Side-chain substitutions in a nanobody against a SnoaL-like protein

The target is a SnoaL-like domain-containing protein from Alphaproteobacteria: MLDDVIARYIQSYNARDIDGMLDCVTDDVVFENISNAGGSMRLDGKDMMRQVAELSGNAFSYRRQRLINVVSGAGKAAAEIEFEGKAAVDLPNGIKAGETVKVRGASFFEFRGNLLCRIADYS

The starting binder is a nanobody (VHH): QLQLVESGGGLVQAGGSMRLSCAASGSIPVDILGWHRQAPGKQRELVAAIDAAGTKYDDSVKGRFTISRDNTKNTVYLQMNSLKVEDTAVYYCARLRYEGVNPKVYWGQGTQVTVSS

Structure prediction before any mutation:
Amino acid sequence: MLDDVIARYIQSYNARDIDGMLDCVTDDVVFENISNAGGSMRLDGKDMMRQVAELSGNAFSYRRQRLINVVSGAGKAAAEIEFEGKAAVDLPNGIKAGETVKVRGASFFEFRGNLLCRIADYS
Amino acid sequence: QLQLVESGGGLVQAGGSMRLSCAASGSIPVDILGWHRQAPGKQRELVAAIDAAGTKYDDSVKGRFTISRDNTKNTVYLQMNSLKVEDTAVYYCARLRYEGVNPKVYWGQGTQVTVSS
């Protein structure tokens, strides 16, 4: 089911399993991270998602996303997400190393078959 | 806009050495910094990355390449030793900055490295 692939994607993120995350997406996936305060980032394709995920360091010594609600239909889904993380380093927005943050966001997903072909994270 | 400017590329003979530099606009101490490369007709690949916890290298460059940074100059470096023809590529500086809990990546324009046999 569509919720199964979203759950596997989130589980792989939480496990820091880059291969597991990328097994959930199509080769031509589009990933976007959209923030009204900080603009947006767009990654085109599985290879670019891999490169950014590999470039990501351990900015958080602990991180987890939790699915709160999911609404799906017509090959699309929207999810409410809770992120919890403990910063391993000082971050530009004033979060200090050792500080735990919780934030709420939303993600939109589009599917092709049983794989995600679009992921848009709003915050 | 955050800018990244690579320099130091050029032509070098196999077995030689070269140092790439990447000047970043604005302060870099909390950023994750990296070097990627793209050979003609190939996909861009991560070469090396550095963050507060340490460094990471692609297996094909371990022992030959060293990434480092100078936070007072907002500059990241790639020292490339024992260069091989297969190291020929455009090298891109990358900067990943967390804005809140979300990472954002910024790319430089690239610098050509050509290794001749």
């Amino acid at each position: 089911m569509l919720d199964d692939v979203i759950a596997r994607y989130i589980q792989s993120y939480n496990a820091r399993d880059i291969d597991g995350m990328l097994d959930c997406v199509t080769d031509d996936v589009v990933f976007e991270n959209i923030s009204n305060a900080g603009g947006s980032m767009r990654l085109d394709g599985k290879d670019m998602m891999r490169q950014v995920a590999e470039l990501s360091g351990n900015a958080f010594s602990y991180r987890r996303q939790r699915l709160i609600n999911v609404v799906s239909g017509a090959g699309k889904a929207a999810a409410e997400i809770e992120f919890e993380g403990k910063a391993a380093v000082d971050l530009p927005n004033g979060i200090k190393a050792g500080e735990t943050v919780k934030v709420r966001g939303a993600s939109f997903f589009e599917f092709r078959g049983n794989l995600l072909c679009r992921i848009a994270d709003y915050s | 806009q955050l800018q990244l400017v690579e320099s130091g590329g050029g032509l070098v003979q196999a077995g030689g050495s070269m140092r790439l530099s990447c000047a970043a606009s604005g302060s870099i101490p909390v950023d994750i910094l990296g070097w990627h490369r793209q050979a003609p007709g190939k996909q861009r690949e991560l070469v090396a990355a550095i963050d507060a916890a340490g460094t990471k290298y692609d297996d094909s460059v371990k022992g030959r390449f060293t990434i480092s940074r100078d936070n007072t100059k907002n500059t990241v470096y790639l020292q490339m030793n024992s260069l091989k023809v297969e190291d020929t590529a455009v090298y891109y500086c990358a900067r990943l900055r967390y804005e809140g809990v979300n990472p954002k990546v910024y790319w430089g324009q690239g610098t050509q490295v050509t290794v001749s046999s």

The site includes a helical stretch of the target carrying Met48, Gln51, Val52, Leu55 and Ser56, strand residues such as Asn33, Met41 and Phe83, and loops around Phe60 and from Ala88 to Ile95. The nanobody lays its framework against the helix, reaches Pro92 with CDR1 and meets much of the rest with CDR3. Residues are numbered sequentially along each chain, without an antibody numbering scheme.

None of these binders has been made or assayed, so all structures and binding effects are predictions. Each round compares one substitution with the baseline, the best design up to that point.

Round 1 makes V101I in CDR3, where the binder's valine sits against the target's Phe60, Phe83 and Val103. Predicted binding is essentially unchanged, and the baseline keeps valine. Isoleucine touches the same residues, suggesting that this hydrophobic patch tolerates an extra carbon without rewarding it.

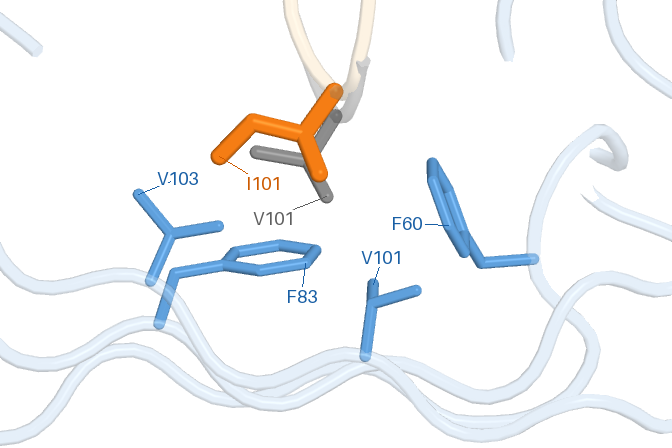
V101I, with the old side chain in gray, the new one in orange and the target's Phe60, Phe83, Val101 and Val103 in blue. The close-ups each come from a single predicted structure, whose polar contacts are dashed; the text counts only contacts that most of the models share.

Round 2 tries K104H, replacing a CDR3 lysine that only grazes the target from Gly38 to Met41. The variant is predicted to bind better and becomes the baseline. The pose shifts, and histidine settles against the target's Asn33, Ser40 and Met41. A compact ring probably fits this partly polar surface better than a long, flexible chain.

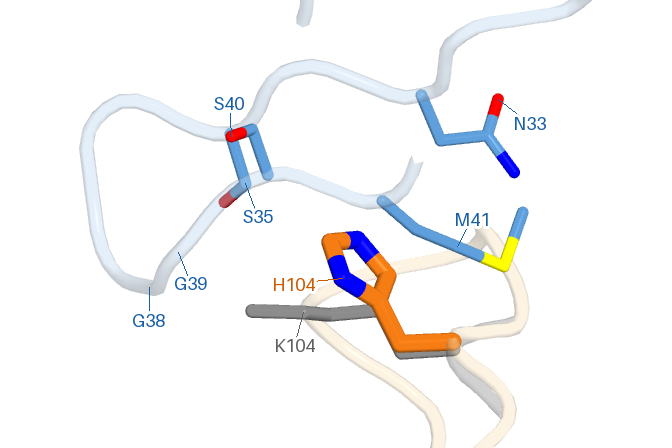
K104H beside the target's Asn33, Gly38, Gly39, Ser40 and Met41.

In round 3, H104W enlarges the ring that lies on the target's Asn33, Ser40 and Met41. Predicted binding is reduced, so histidine stays. Tryptophan keeps Met41 but otherwise meets Phe31, Val52 and Ser56, and the binder's Val101 loses the target's Val103. The bulkier ring seems to push the binder into a poorer position, despite new hydrogen bonds elsewhere.

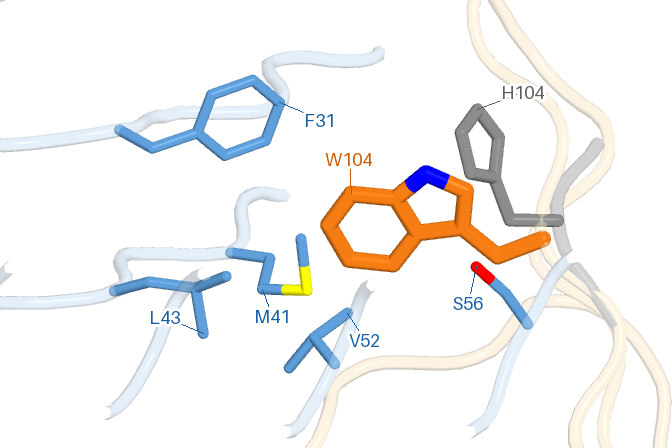
H104W near the target's Phe31, Met41, Val52 and Ser56, with the old binder laid onto the new pose.

Round 4 moves to CDR1 with V30I, at a valine resting on the target's Asp90, Leu91 and Pro92. By the model, this variant is far less likely to bind, and it is dropped. The binder shifts, leaving isoleucine without a stable contact. There may be no room for even a small extension against this loop.

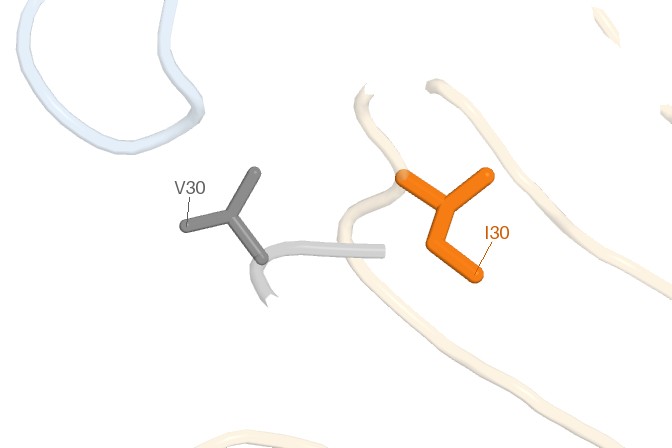
V30I, with the old binder laid onto the new pose and no target residue near enough to draw.

Round 5 introduces A53L in CDR2, where alanine scarcely reaches the target's Val89. Predicted binding is improved, and the baseline now carries K104H+A53L. With some movement of the pose, leucine packs against Val89. The longer hydrophobic side chain likely closes a gap at the edge of the interface.

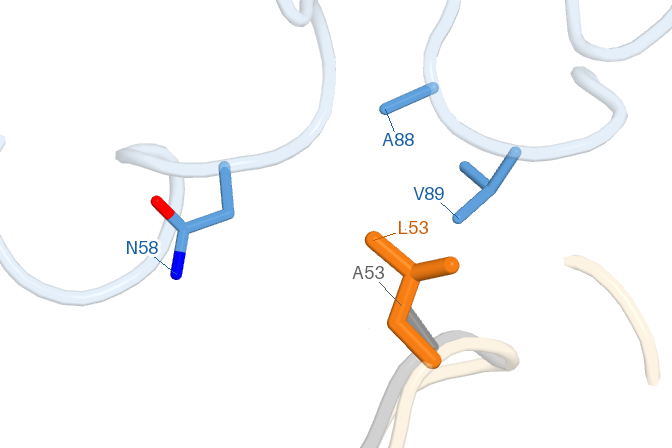
A53L with the target's Asn58, Ala88 and Val89.

Round 6 places a leucine in CDR1 with D31L, replacing an aspartate that brushes the target's Pro92. The variant is predicted to bind much worse and is set aside. Leucine does reach the target's Val89 and Leu91, but the binder's Val30 comes off Pro92 and its Leu46 comes off Glu54. The new hydrophobic contact may cost more in existing packing than it adds.

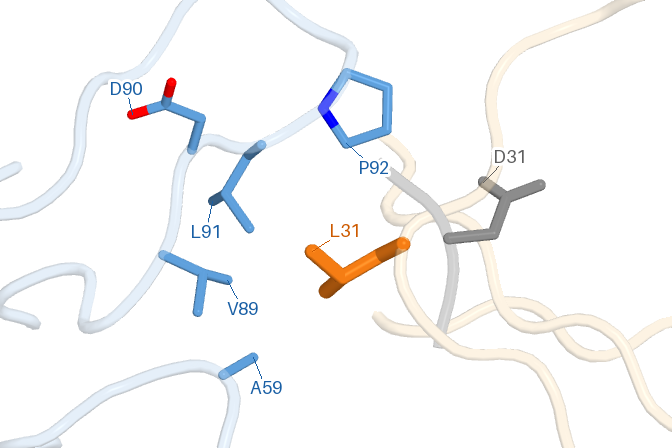
D31L beside the target's Val89, Asp90, Leu91 and Pro92.

In round 7, G100D alters a CDR3 glycine whose backbone hydrogen-bonds to the target's Asn93. Predicted binding is sharply reduced, and glycine is retained. In a shifted pose, aspartate bonds to the target's Asn33 but lies close to its Asp121. Repulsion between the acids may contribute, as may the loss of glycine's backbone freedom.

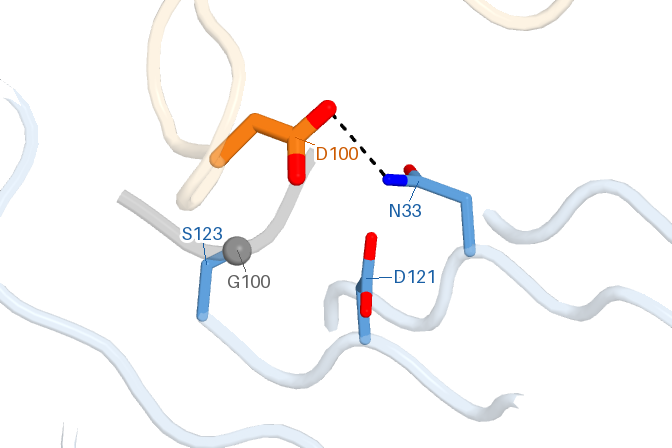
G100D near the target's Asn33, Asp121 and Ser123, with the old binder laid onto the new pose.

Round 8 tests Y98N. This CDR3 tyrosine lies against the target's Ala59, Phe60 and Leu91 and hydrogen-bonds to the backbone of Ser56. The model makes the variant far less likely to bind, so the baseline stands. The nanobody docks differently, with asparagine just skimming the target's Ser35. The aromatic ring appears to be an anchor that a small polar group cannot replace.

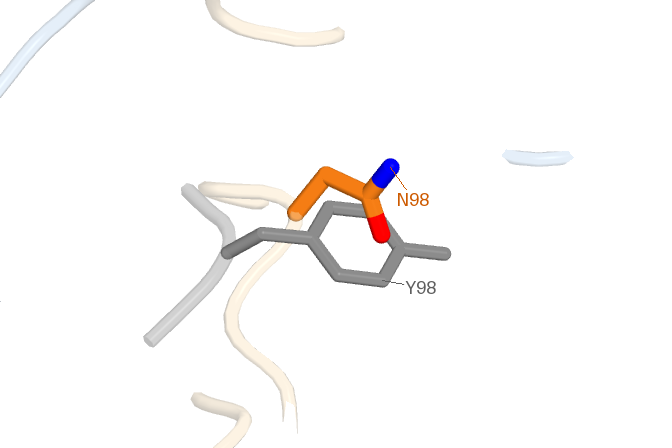
Y98N, with the old binder laid onto the new pose and no target residue within drawing range.

Round 9 makes V105F at a CDR3 valine nestled against the target's Met41 and Val52. It is predicted to bind far worse, and valine remains. Phenylalanine ends up on the target's Ala59 and Leu91 in a different pose, its backbone bonding to Ser56 and Gly57. The ring is probably too large for the space that valine fills.

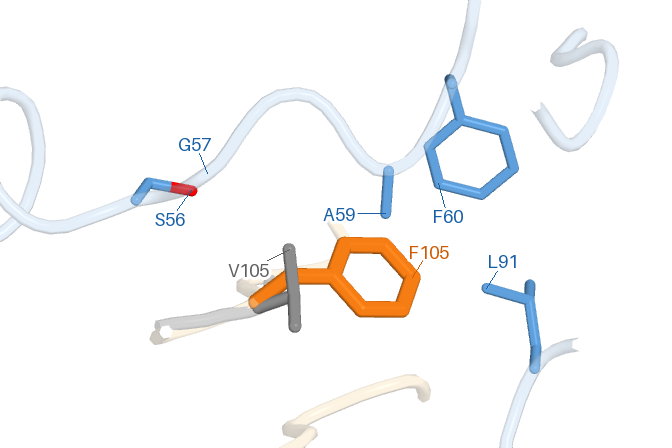
V105F by the target's Ser56, Gly57, Ala59 and Leu91, with the old binder laid onto the new pose.

Round 10 tries L96Y, where the CDR3 leucine presses on Leu55 and Ser56 of the target helix. Predicted binding is greatly reduced, and the substitution is discarded. The binder adopts another orientation, with tyrosine on the target's Pro92. Leucine's branched shape seems to suit the helix in a way that a long, flat side chain does not.

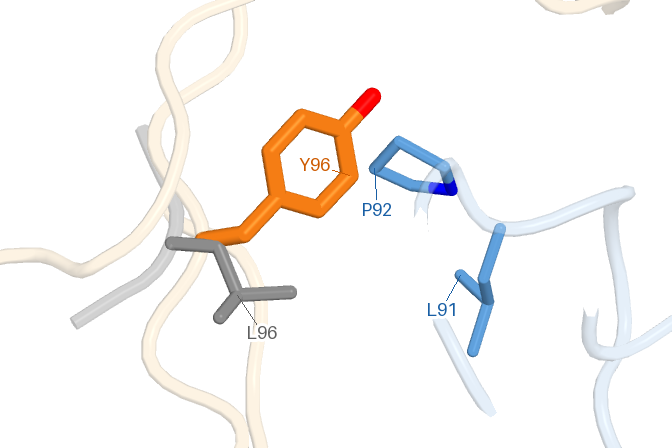
L96Y near the target's Leu91 and Pro92, with the old binder laid onto the new pose.

With G100I, round 11 returns to the glycine that bonds to the target's Asn93. The variant is much less likely to bind, by the model, and is not kept. No reliable pose emerges. Since an acidic and a hydrophobic replacement both fare badly, the loop probably depends on glycine's small size or flexibility.

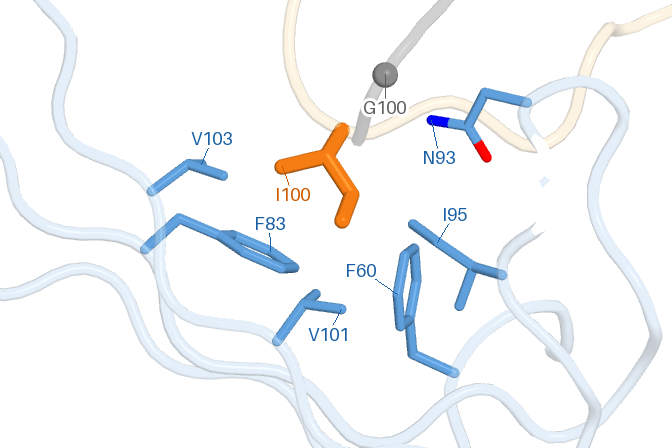
G100I laid onto the earlier pose, among the target's Phe60, Phe83, Asn93 and Ile95.

In round 12, L96P replaces the leucine lying on the target's Leu55 and Ser56. This variant is predicted to bind much worse, so leucine stays. The model cannot place the binder with confidence. Proline, like tyrosine, presumably fails to reproduce leucine's fit, and it may also distort the backbone at the base of CDR3.

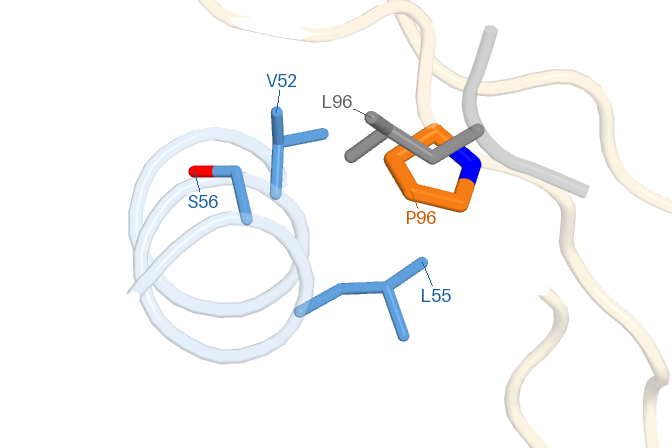
L96P laid onto the earlier pose, beside the target's Val52, Leu55 and Ser56.

Round 13 makes V101W at the binder valine facing the target's Phe60, Phe83 and Val103. Predicted binding falls steeply, leaving the baseline as it is. The modelled complex is too uncertain to interpret, but a patch that accepts valine and isoleucine may well be too tight for tryptophan.

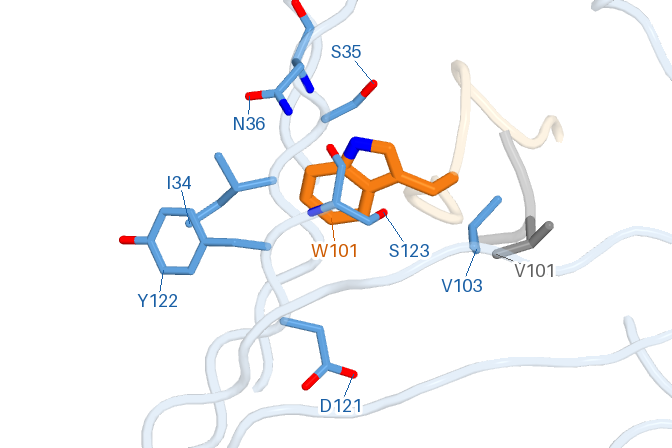
V101W laid onto the earlier pose, near the target's Ile34, Ser35, Val103 and Tyr122.

Round 14 tries V101K at the same valine, in its hydrophobic setting of target Phe60, Phe83 and Val103. Binding is predicted to be far worse, and valine is again retained. The binder has no well-defined placement. Burying a charge here is probably costly, and together the variants point to a need for a modest aliphatic side chain.

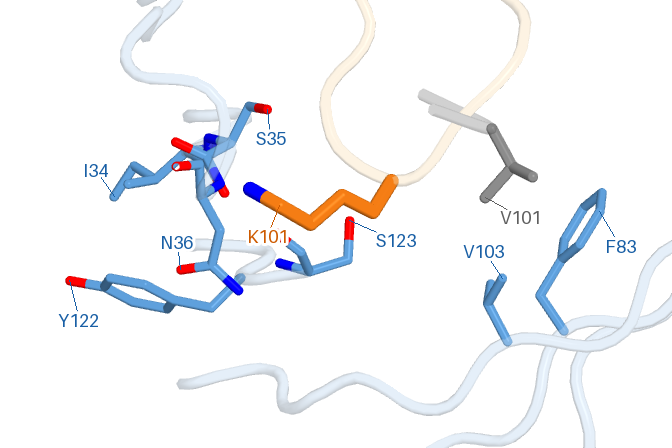
V101K laid onto the earlier pose, near the target's Ile34, Phe83, Val103 and Ser123.

In round 15, V105Y changes the valine that meets the target's Met41 and Val52. The model rates the variant far less likely to bind, and it goes no further. There is no dependable pose to inspect, though the outcome matches that of phenylalanine and suggests too little room for an aromatic ring.

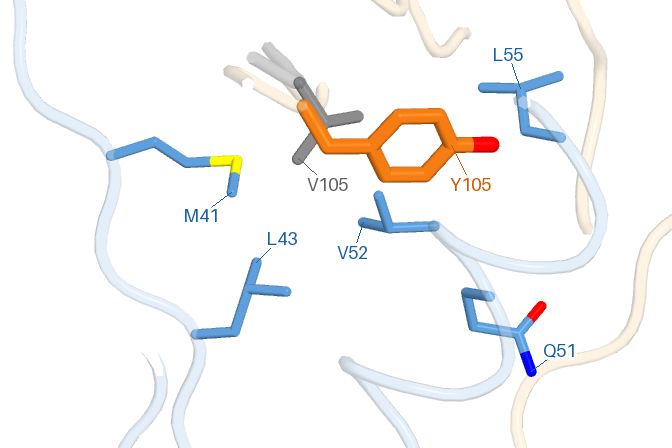
V105Y laid onto the earlier pose, with the target's Met41, Leu43, Val52 and Leu55.

Round 16 reverses a charge with R97E, at a CDR3 arginine leaning on the target's Pro92. Predicted binding is reduced, and arginine is kept. Glutamate hardly touches Pro92, and the binder's Tyr98 loses its contact with Phe60 and its bond to Ser56. The binder's Asp31 also sits close to the target's Asp90, so both looser packing and unfavorable charge may play a part.

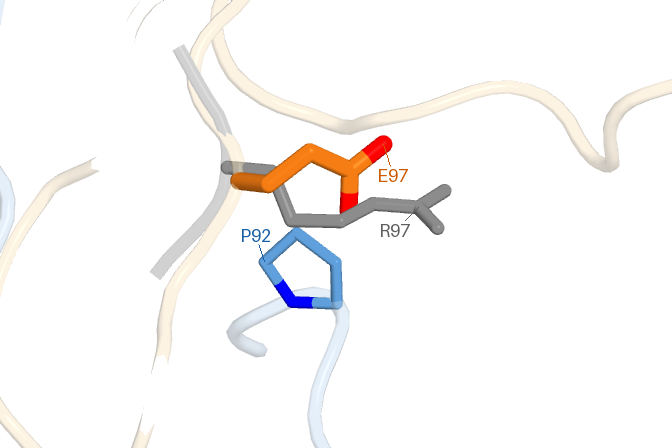
R97E next to the target's Pro92.

Round 17 makes K56R in CDR2, where lysine hydrogen-bonds to the backbone of the target's Glu54. The variant is predicted to bind better and takes over as the baseline. Arginine bonds to the backbones of both Glu54 and Leu55, and the binder's Leu46 gains contact with Leu55. Arginine's broad guanidinium group likely suits the carbonyls near the end of the helix. This apparently outweighs the loss of a hydrogen bond from the binder's Tyr98, and a contact from its Pro103, to the target's Ser56.

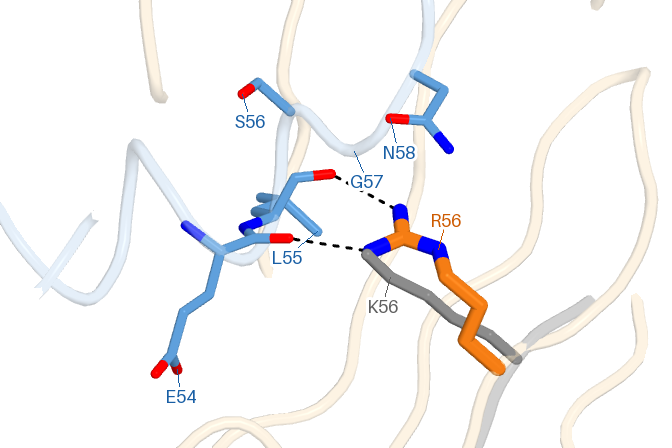
K56R with the target's Glu54, Leu55, Ser56, Gly57 and Asn58.

Round 18 tests E99R, at a CDR3 glutamate in light contact with the target's Ser35 and Gly38. Predicted binding is strongly reduced, so glutamate stays. Arginine lies against the target's Ser35, Ala37 and Gly38, but the nanobody as a whole docks differently. These local contacts do not explain the loss.

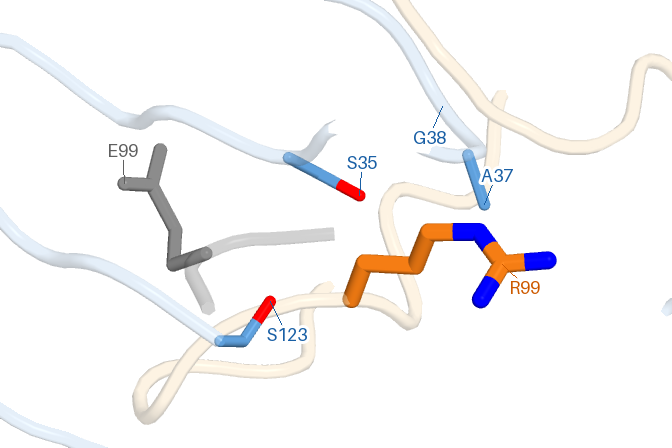
E99R near the target's Ser35, Ala37, Gly38 and Ser123, with the old binder laid onto the new pose.

The best design overall carries A53L+K56R+K104H. It is predicted to bind far better than the start, and its interface is modelled with confidence.

Its sequence is: QLQLVESGGGLVQAGGSMRLSCAASGSIPVDILGWHRQAPGKQRELVAAIDALGTRYDDSVKGRFTISRDNTKNTVYLQMNSLKVEDTAVYYCARLRYEGVNPHVYWGQGTQVTVSS

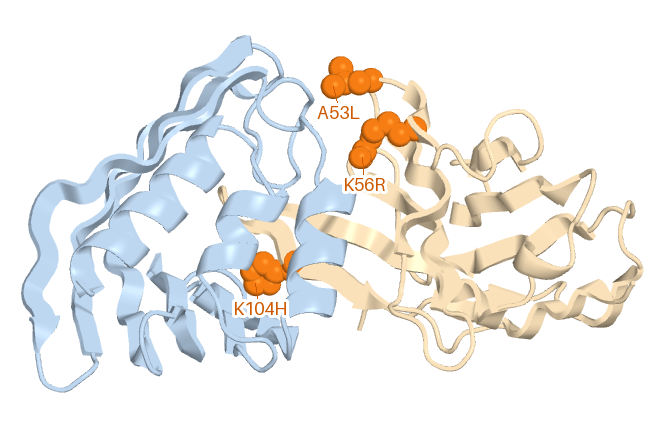
The whole final complex, with the target in pale blue, the binder in pale orange and the side chains of A53L+K56R+K104H as orange spheres.

Against this target, the predictions favor a closely fitted hydrophobic core in CDR3. That means leucine at binder position 96 for the target's Leu55 and Ser56, tyrosine at 98 for Ala59, Phe60 and Leu91, valine or isoleucine at 101 for the patch around Phe83, and valine at 105 for Met41 and Val52. They also favor keeping the binder's Gly100, and its Val30 and Arg97 against the target's Pro92. Framework residues His36, Arg44, Leu46 and Trp107 line the target helix, though no substitution tests their importance.

The predicted gains lie around that core, at positions that begin with limited contact: histidine at 104 for the target's Asn33, Ser40 and Met41, leucine at 53 for Val89, and arginine at 56 for the backbone of Glu54 and Leu55. The predictions disfavor extra bulk at 30, tryptophan at 101 or 104, aromatic rings at 105, a charge at 101, and the replacements tried for Leu96, Tyr98 and Gly100. They also argue against leucine at 31 and charge reversals at 97 or 99.